Side-chain changes in a minibinder for a DUF3870 protein

The target is a DUF3870 domain-containing protein from Bacillota.

Target sequence: MYNKNTVYVIGHGKTSNDNAITERFKIFFIGFIIDTETDEIVDIGCSTTIPTTEEFIAGIFVGRKFDKFYEDIEQEVIRRYFGSSQKAIVVAYKDALKKYQEVKEKYY

Starting binder sequence: SLSLEELDAMEERILDRLVAIQEAIMNVLFRRLFGTGDPEEKRAIRARRQEVTQTFQGRYDRVVEIFRALRQ

Predicted complex (target, then binder):
Amino acid sequence: MYNKNTVYVIGHGKTSNDNAITERFKIFFIGFIIDTETDEIVDIGCSTTIPTTEEFIAGIFVGRKFDKFYEDIEQEVIRRYFGSSQKAIVVAYKDALKKYQEVKEKYY
Amino acid sequence: SLSLEELDAMEERILDRLVAIQEAIMNVLFRRLFGTGDPEEKRAIRARRQEVTQTFQGRYDRVVEIFRALRQ
Repeated sequence: MYNKNTVYVIGHGKTSNDNAITERFKIFFIGFIIDTETDEIVDIGCSTTIPTTEEFIAGIFVGRKFDKFYEDIEQEVIRRYFGSSQKAIVVAYKDALKKYQEVKEKYY
Repeated sequence: SLSLEELDAMEERILDRLVAIQEAIMNVLFRRLFGTGDPEEKRAIRARRQEVTQTFQGRYDRVVEIFRALRQ
């Protein structure tokens, strides 16, 4: 159960190239539960409905800090996730991180 | 008569609006998913996420197809 110090942030993976280069536009969402006292990612959910895929992505993120962009997190996605959403996961991570930084500055 | 640049900008604006709507719906579904410990409720919410994802993918496909035709 999430303590009262946690916040929810959603990021989405959309690039300017997805609708101009491919025959198909596709979007990916990741919701992050973050403890604002420790900056720790407590949990995630994503737009996929496949539980194994969601659990795999969670294994890359959960327990990591969300205070800045970490290249090793990006490299874990690149190294281990070979689905069509690979790039979108990294973009969603960056999007959610920007939103979290705004939340921390404004309220914490 | 619209230029290719104007068509690209219009397509991007329409897709961005659809993404924003999907994001709002997904936000609700993620909050409910995180707020329940009930396995049956989790399964229902995940099924609803699938329906939303498929519905919006269909909308994206239609927009892209329309603008592809307009460029010809």

All structures and binding effects described here are computed predictions, not experimental measurements.

1. R46N+T53S is predicted to be harmless but brings no gain, so the starting binder remains the parent sequence. Asn46, on the binder's second helix, gives up the salt bridge that arginine makes with target Glu54, while Ser53 grazes target Ser47 much as threonine does. Binder Met26 also loses contact with that serine. The salt bridge appears dispensable.

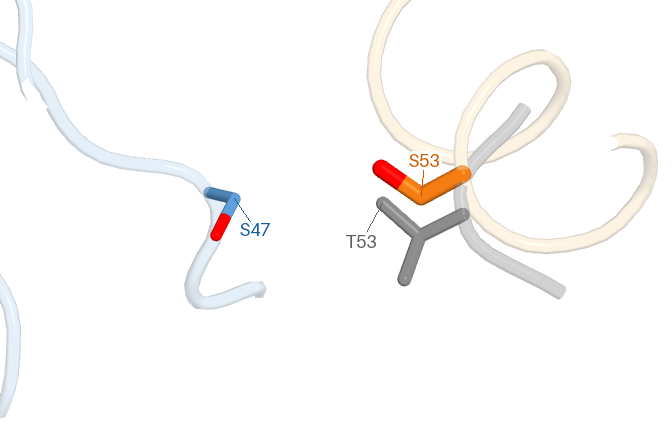
T53S beside target Ser47, with the old side chain in gray, the new one in orange and the target in blue. Dashes in these pictures mark polar contacts in a single prediction; the description keeps to bonds found in a majority of the models.

2. F30Y+R46L is predicted to be very harmful. In the parent sequence, Phe30 on the first helix lies against target Tyr8, Ile10, Phe29, Gly31, Gly45 and Cys46; the candidate cannot be placed reliably on the target. Since candidate 1 tolerates losing Arg46, suspicion falls on Tyr30, whose hydroxyl may fit poorly on this largely nonpolar patch.

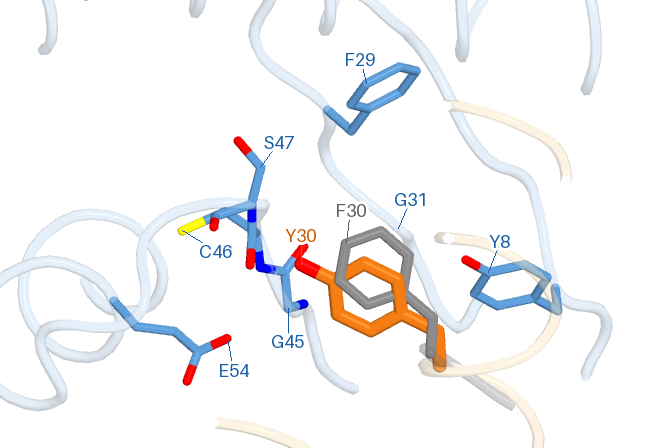
F30Y laid onto the parent pose, among target Tyr8, Phe29, Gly31, Gly45 and Cys46.

3. N27D+Q50A is predicted to be helpful and becomes the parent sequence. On the first helix, Asn27 only brushes target Tyr8 and Ile10, whereas Asp27 rests against that tyrosine and hydrogen-bonds to it. On the second, Ala50 keeps glutamine's contact with target Thr49, and binder Arg49 gains packing against target Cys46. A carboxylate is a good partner for a tyrosine hydroxyl, which may explain the gain, though neither change is tested alone.

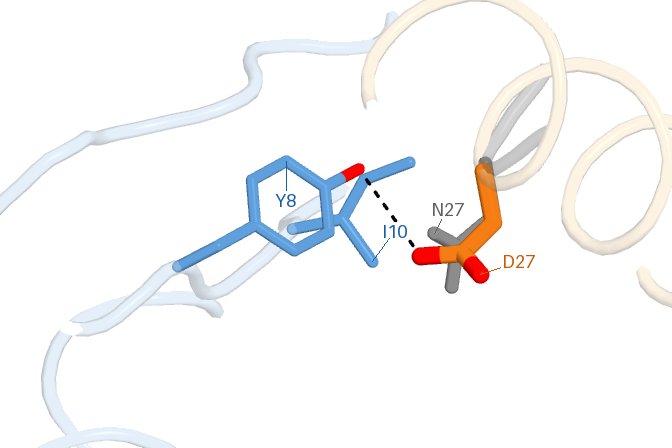
N27D with target Tyr8 and Ile10.

4. D27N+F30I is predicted to be severely harmful. No dependable complex emerges once Asp27, the partner of target Tyr8, and the Phe30 ring are both replaced. Isoleucine is hydrophobic, but its branched shape probably cannot lie over target Gly31 and Gly45 as a flat ring can.

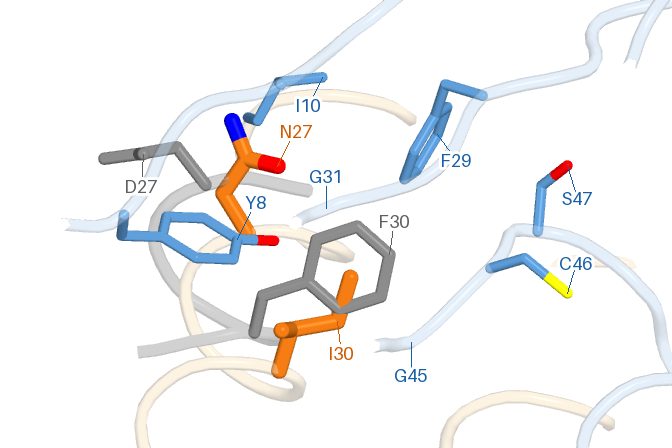
D27N+F30I with target Tyr8, Ile10, Phe29, Gly31 and Gly45.

5. I45V+R49I is predicted to be very helpful, and both second-helix changes are carried forward. Arg49 forms a salt bridge with target Glu54 and both packs against target Cys46 and hydrogen-bonds to its backbone; Ile49 merely skims target Cys46 and Ser47. Binder position 45 makes no lasting contact either way. Binder Thr53 loses a hydrogen bond to the target's Ser47 backbone, but binder Val19, Phe30 and Phe34 gain contacts with target Phe29, Ile30 and Asp43, respectively. The smaller side chains may let the first helix settle more closely.

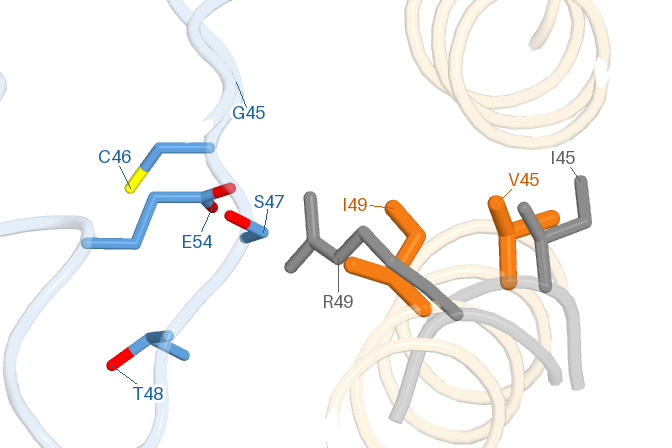
I45V+R49I with target Cys46, Ser47, Thr48 and Glu54.

6. R59M+R68E is predicted to be harmless, with no advantage, and the parent sequence stands. Neither second-helix position holds a steady contact before or after, which probably explains why losing two positive charges matters so little. Binder Val19 slips away from target Phe29 at no evident cost.

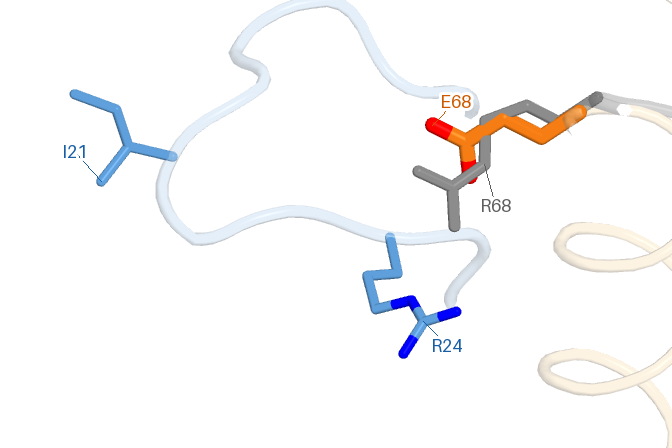
R68E with target Ile21 and Arg24.

7. For D16N+G35A, the predicted effect is neutral, and neither change is kept. On the first helix, the salt bridge from Asp16 to target Lys14 becomes a hydrogen bond from Asn16, so an uncharged polar partner seems sufficient. Binder position 35 has no regular partner as either glycine or alanine.

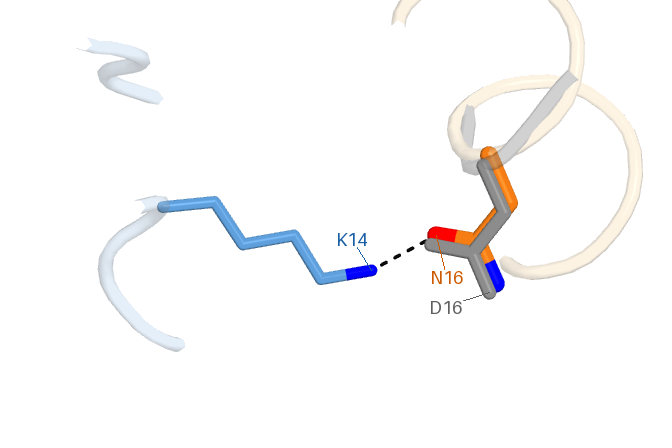
D16N with target Lys14.

8. F34Q+T36Y is predicted to be very harmful. Phe34, near the end of the first helix, contacts target Tyr2, Tyr8, Gly31, Ile33, Asp43, Ile44 and Gly45. Gln34 retains packing only with target Tyr2 and Ile33, adding backbone-mediated hydrogen bonds with Tyr2 and Ile44. In the binder's loop, Tyr36 leans on target Met1, which threonine hardly reaches. Binder Asp16 and Asp27 lose their bonds to target Lys14 and Tyr8. The new contacts apparently cannot replace broad aromatic packing.

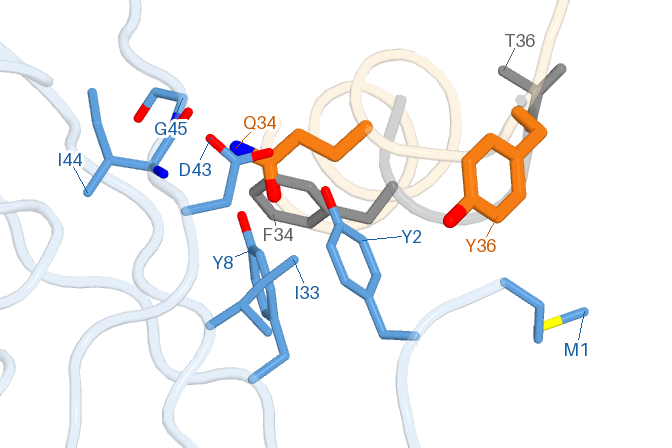
F34Q+T36Y with target Met1, Tyr2, Tyr8, Ile33 and Ile44.

9. E11L+R46H is predicted to be harmless, without improving on the parent sequence, and is set aside. His46 hydrogen-bonds to target Glu54 in place of the salt bridge. Unlike glutamate, Leu11 on the first helix reaches target Ile21, and binder Val64, Arg68 and Arg71 pick up contacts around target Ala20 and Ile21. The contacts do not explain why this larger interface brings no benefit.

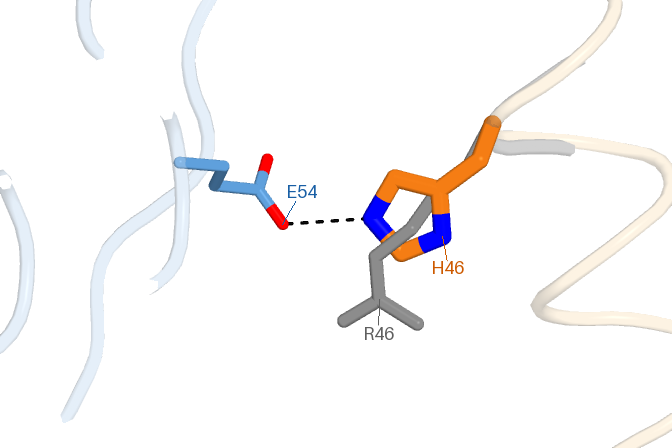
R46H with target Glu54.

10. E23W+R68E is predicted to be helpful and gives the next parent sequence. Glu23, on the first helix, touches target Ile10 and Phe29 and bonds to target His12 and Lys99, but sits near the like charge of target Asp95. Trp23 trades these polar interactions for packing across target Ile10, His12 and Phe29. Binder Thr53 gains contact with target Thr49, while binder Val19 and Asp27 lose some packing. Position 68 stays unengaged and R68E brings no gain in candidate 6, so the likelier cause is tryptophan covering the patch and removing the repulsion.

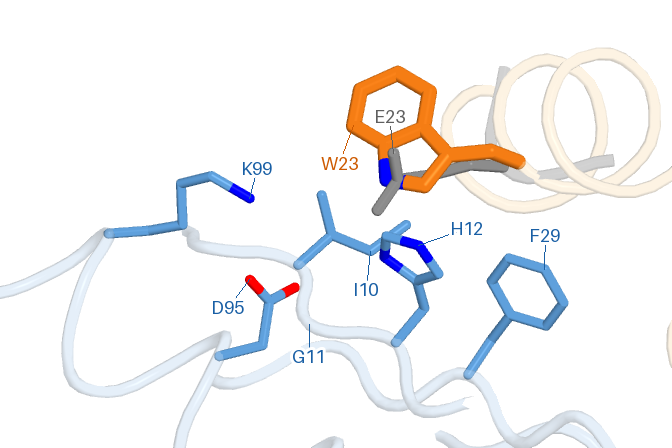
E23W with target Ile10, His12, Phe29, Asp95 and Lys99.

11. W23E+F56Y is predicted to be harmful. Glu23 recovers its bonds to target His12 and Lys99, but lacks tryptophan's contact with target Ile10 and again approaches target Asp95. Binder position 56, on the second helix, has no stable contact with either ring, so the loss probably reflects position 23.

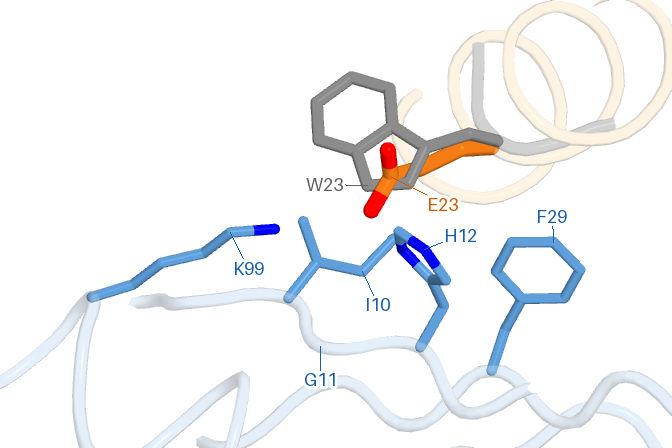
W23E with target Ile10, His12, Phe29 and Lys99.

12. With F34S+D61N, the predicted effect is very harmful. The candidate has no trustworthy bound arrangement. Binder Asp61 only grazes target Phe25 in the parent sequence, so the more plausible cause is small, polar Ser34, which could hardly span the surface from target Tyr2 to Ile44.

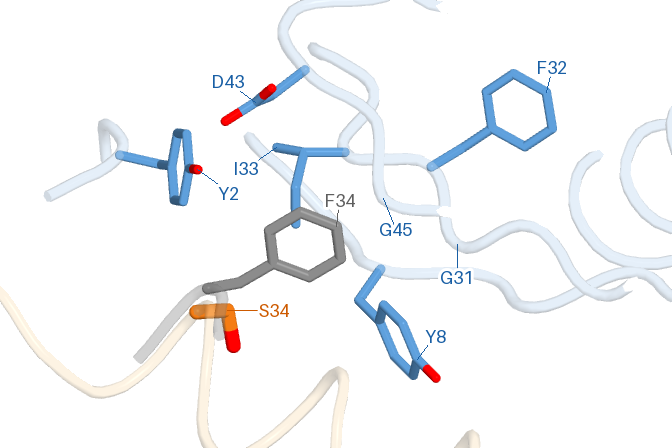
F34S laid onto the parent pose, among target Tyr2, Tyr8, Gly31, Ile33 and Asp43.

13. D27A+E65R is predicted to be strongly harmful. A backbone hydrogen bond still links Ala27 with target Tyr8, but the carboxylate is gone, and binder Phe34 loses contact with target Asp43. On the second helix, Arg65 lightly touches target Ile21 and Thr22, where glutamate has no steady partner. Losing the aspartate may matter most, although these modest shifts do not fully explain so large a penalty.

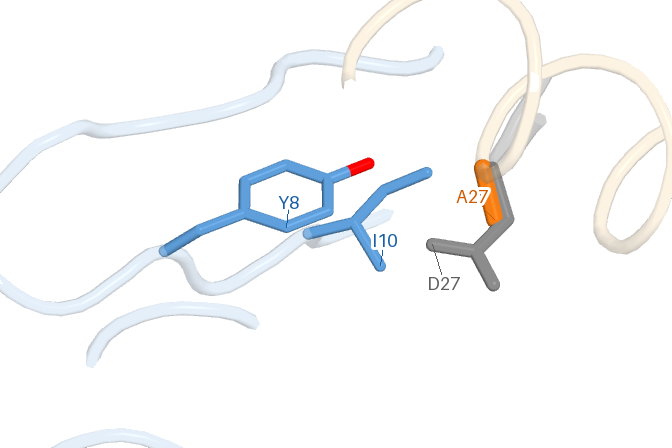
D27A with target Tyr8 and Ile10.

14. V19L+F30I is predicted to be very harmful. Of the broad patch beneath binder Phe30, Ile30 reaches only target Tyr8. Leu19, also on the first helix, keeps valine's contact with target Ile27 but exchanges target Phe25 for His12 and Phe29. That shift may contribute, but together with candidate 4 the lost packing suggests that hydrophobicity alone is insufficient at position 30.

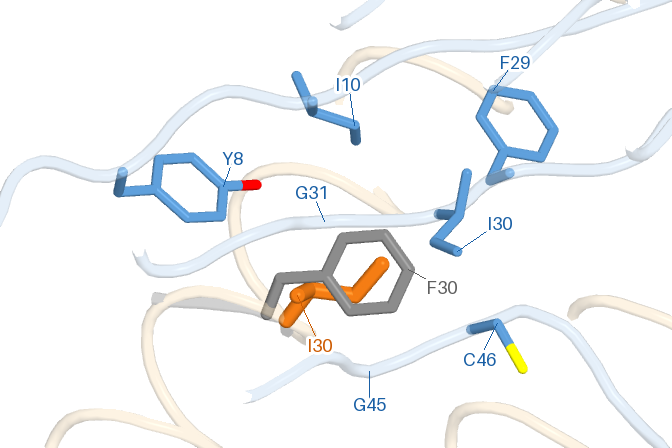
F30I with target Tyr8, Ile10, Phe29, Gly31, Gly45 and Cys46.

15. For D27T+F34V, the prediction is again very harmful. No reliable placement is found, so new contacts cannot be read. Threonine may fail to reproduce aspartate's hydrogen bond to target Tyr8, and valine is probably too short to replace the Phe34 ring. Either could account for the result.

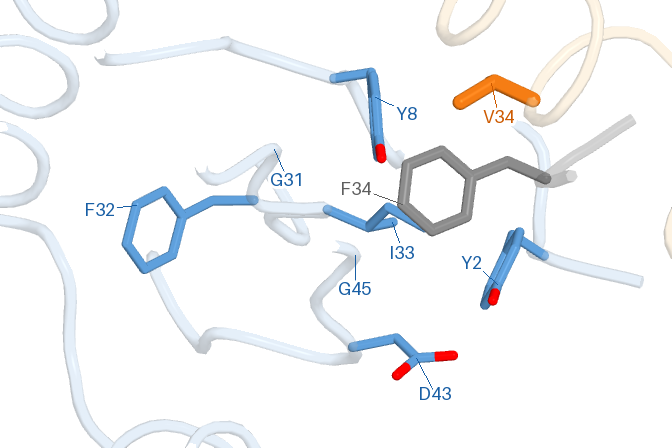
F34V with target Tyr2, Tyr8, Gly31, Ile33 and Asp43.

16. Q22E+W23E is predicted to be harmful. Binder Glu22 lies against target Phe29 just as glutamine does. Glu23 behaves as in candidate 11, pairing with target Lys99 while losing target Ile10 and nearing target Asp95. Binder Phe34 and Thr53 also lose contact with target Asp43 and Ser47, respectively. The repeated decline supports a preference for tryptophan over glutamate at position 23.

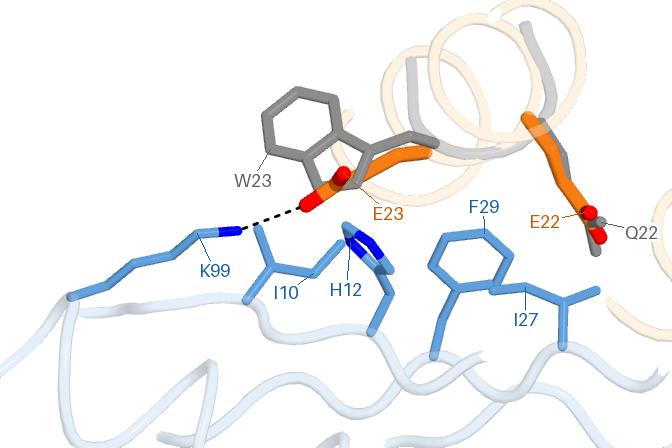
Q22E+W23E with target Ile10, His12, Ile27, Phe29 and Lys99.

17. M26W+R31N is predicted to be severely harmful. In the parent's first helix, Met26 rests on target Phe29 and Ser47, and Arg31 on target Tyr8; the candidate yields no convincing complex. A rigid indole may crowd a space suited to flexible methionine, or asparagine may be too short to reach the tyrosine. The two effects cannot be separated.

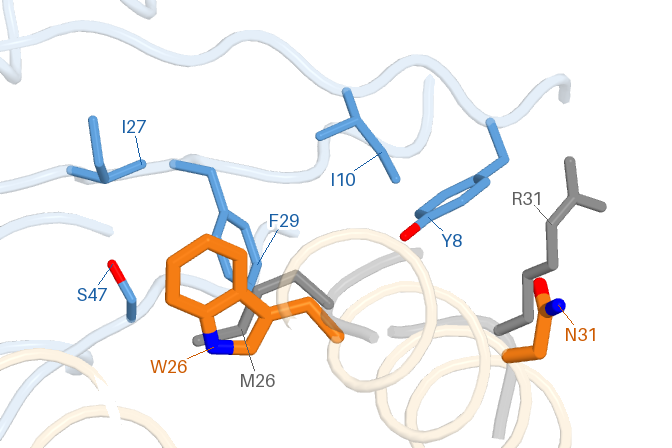
M26W+R31N with target Tyr8, Ile10, Phe29 and Ser47.

18. F34E+Y60F is predicted to be very harmful. Its position on the target is uncertain. Binder Tyr60 contacts target Phe25 and Ile27, and phenylalanine would preserve its ring. Glu34 is the stronger suspect, since it removes an aromatic group and would bring negative charge near target Asp43.

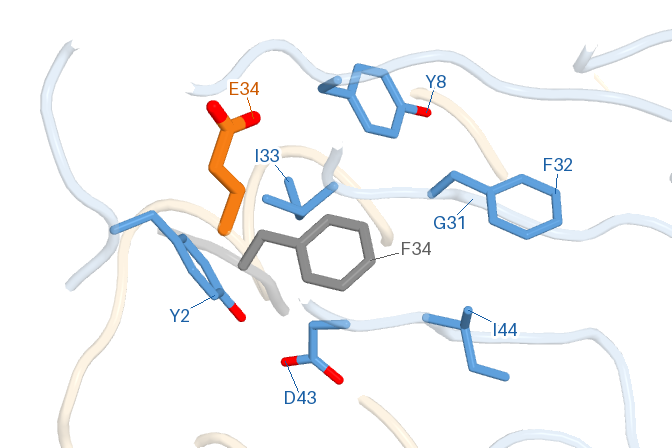
F34E laid onto the parent pose, among target Tyr2, Tyr8, Ile33, Asp43 and Ile44.

The best design overall is candidate 10, which carries E23W+N27D+I45V+R49I+Q50A+R68E. It is predicted to be a large improvement on the starting binder, and its interface is modelled with confidence.

Final binder sequence: SLSLEELDAMEERILDRLVAIQWAIMDVLFRRLFGTGDPEEKRAVRARIAEVTQTFQGRYDRVVEIFEALRQ

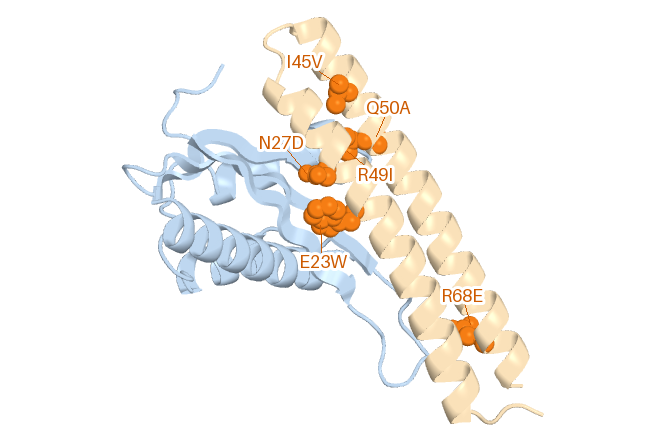
The whole final complex, with the target in pale blue, the binder in pale orange and side chains that differ from the start as orange spheres.

The predictions favor a binder whose first helix lays aromatic rings across the target's strands. Phe30 and Phe34 appear central, probably because target glycines leave room for flat side chains. Tryptophan is favored at binder position 23, over target Ile10, His12 and Phe29, and aspartate at 27, beside target Tyr8. Binder Met26 and Arg31 flank this core, while Leu15, Val19 and Tyr60 cover the region around target Phe25. On the second helix, Val45 with Ile49 is preferred as a pair, and the salt bridges to target Lys14 and Glu54 seem optional.

The changes to avoid, each seen only alongside another, are tyrosine or isoleucine at binder position 30, small, polar or charged residues at 34, a return to glutamate at 23, loss of Asp27, and M26W+R31N. Overall, the predictions reward close, well-shaped packing on the strands more than salt bridges or added contacts at the edge of the site.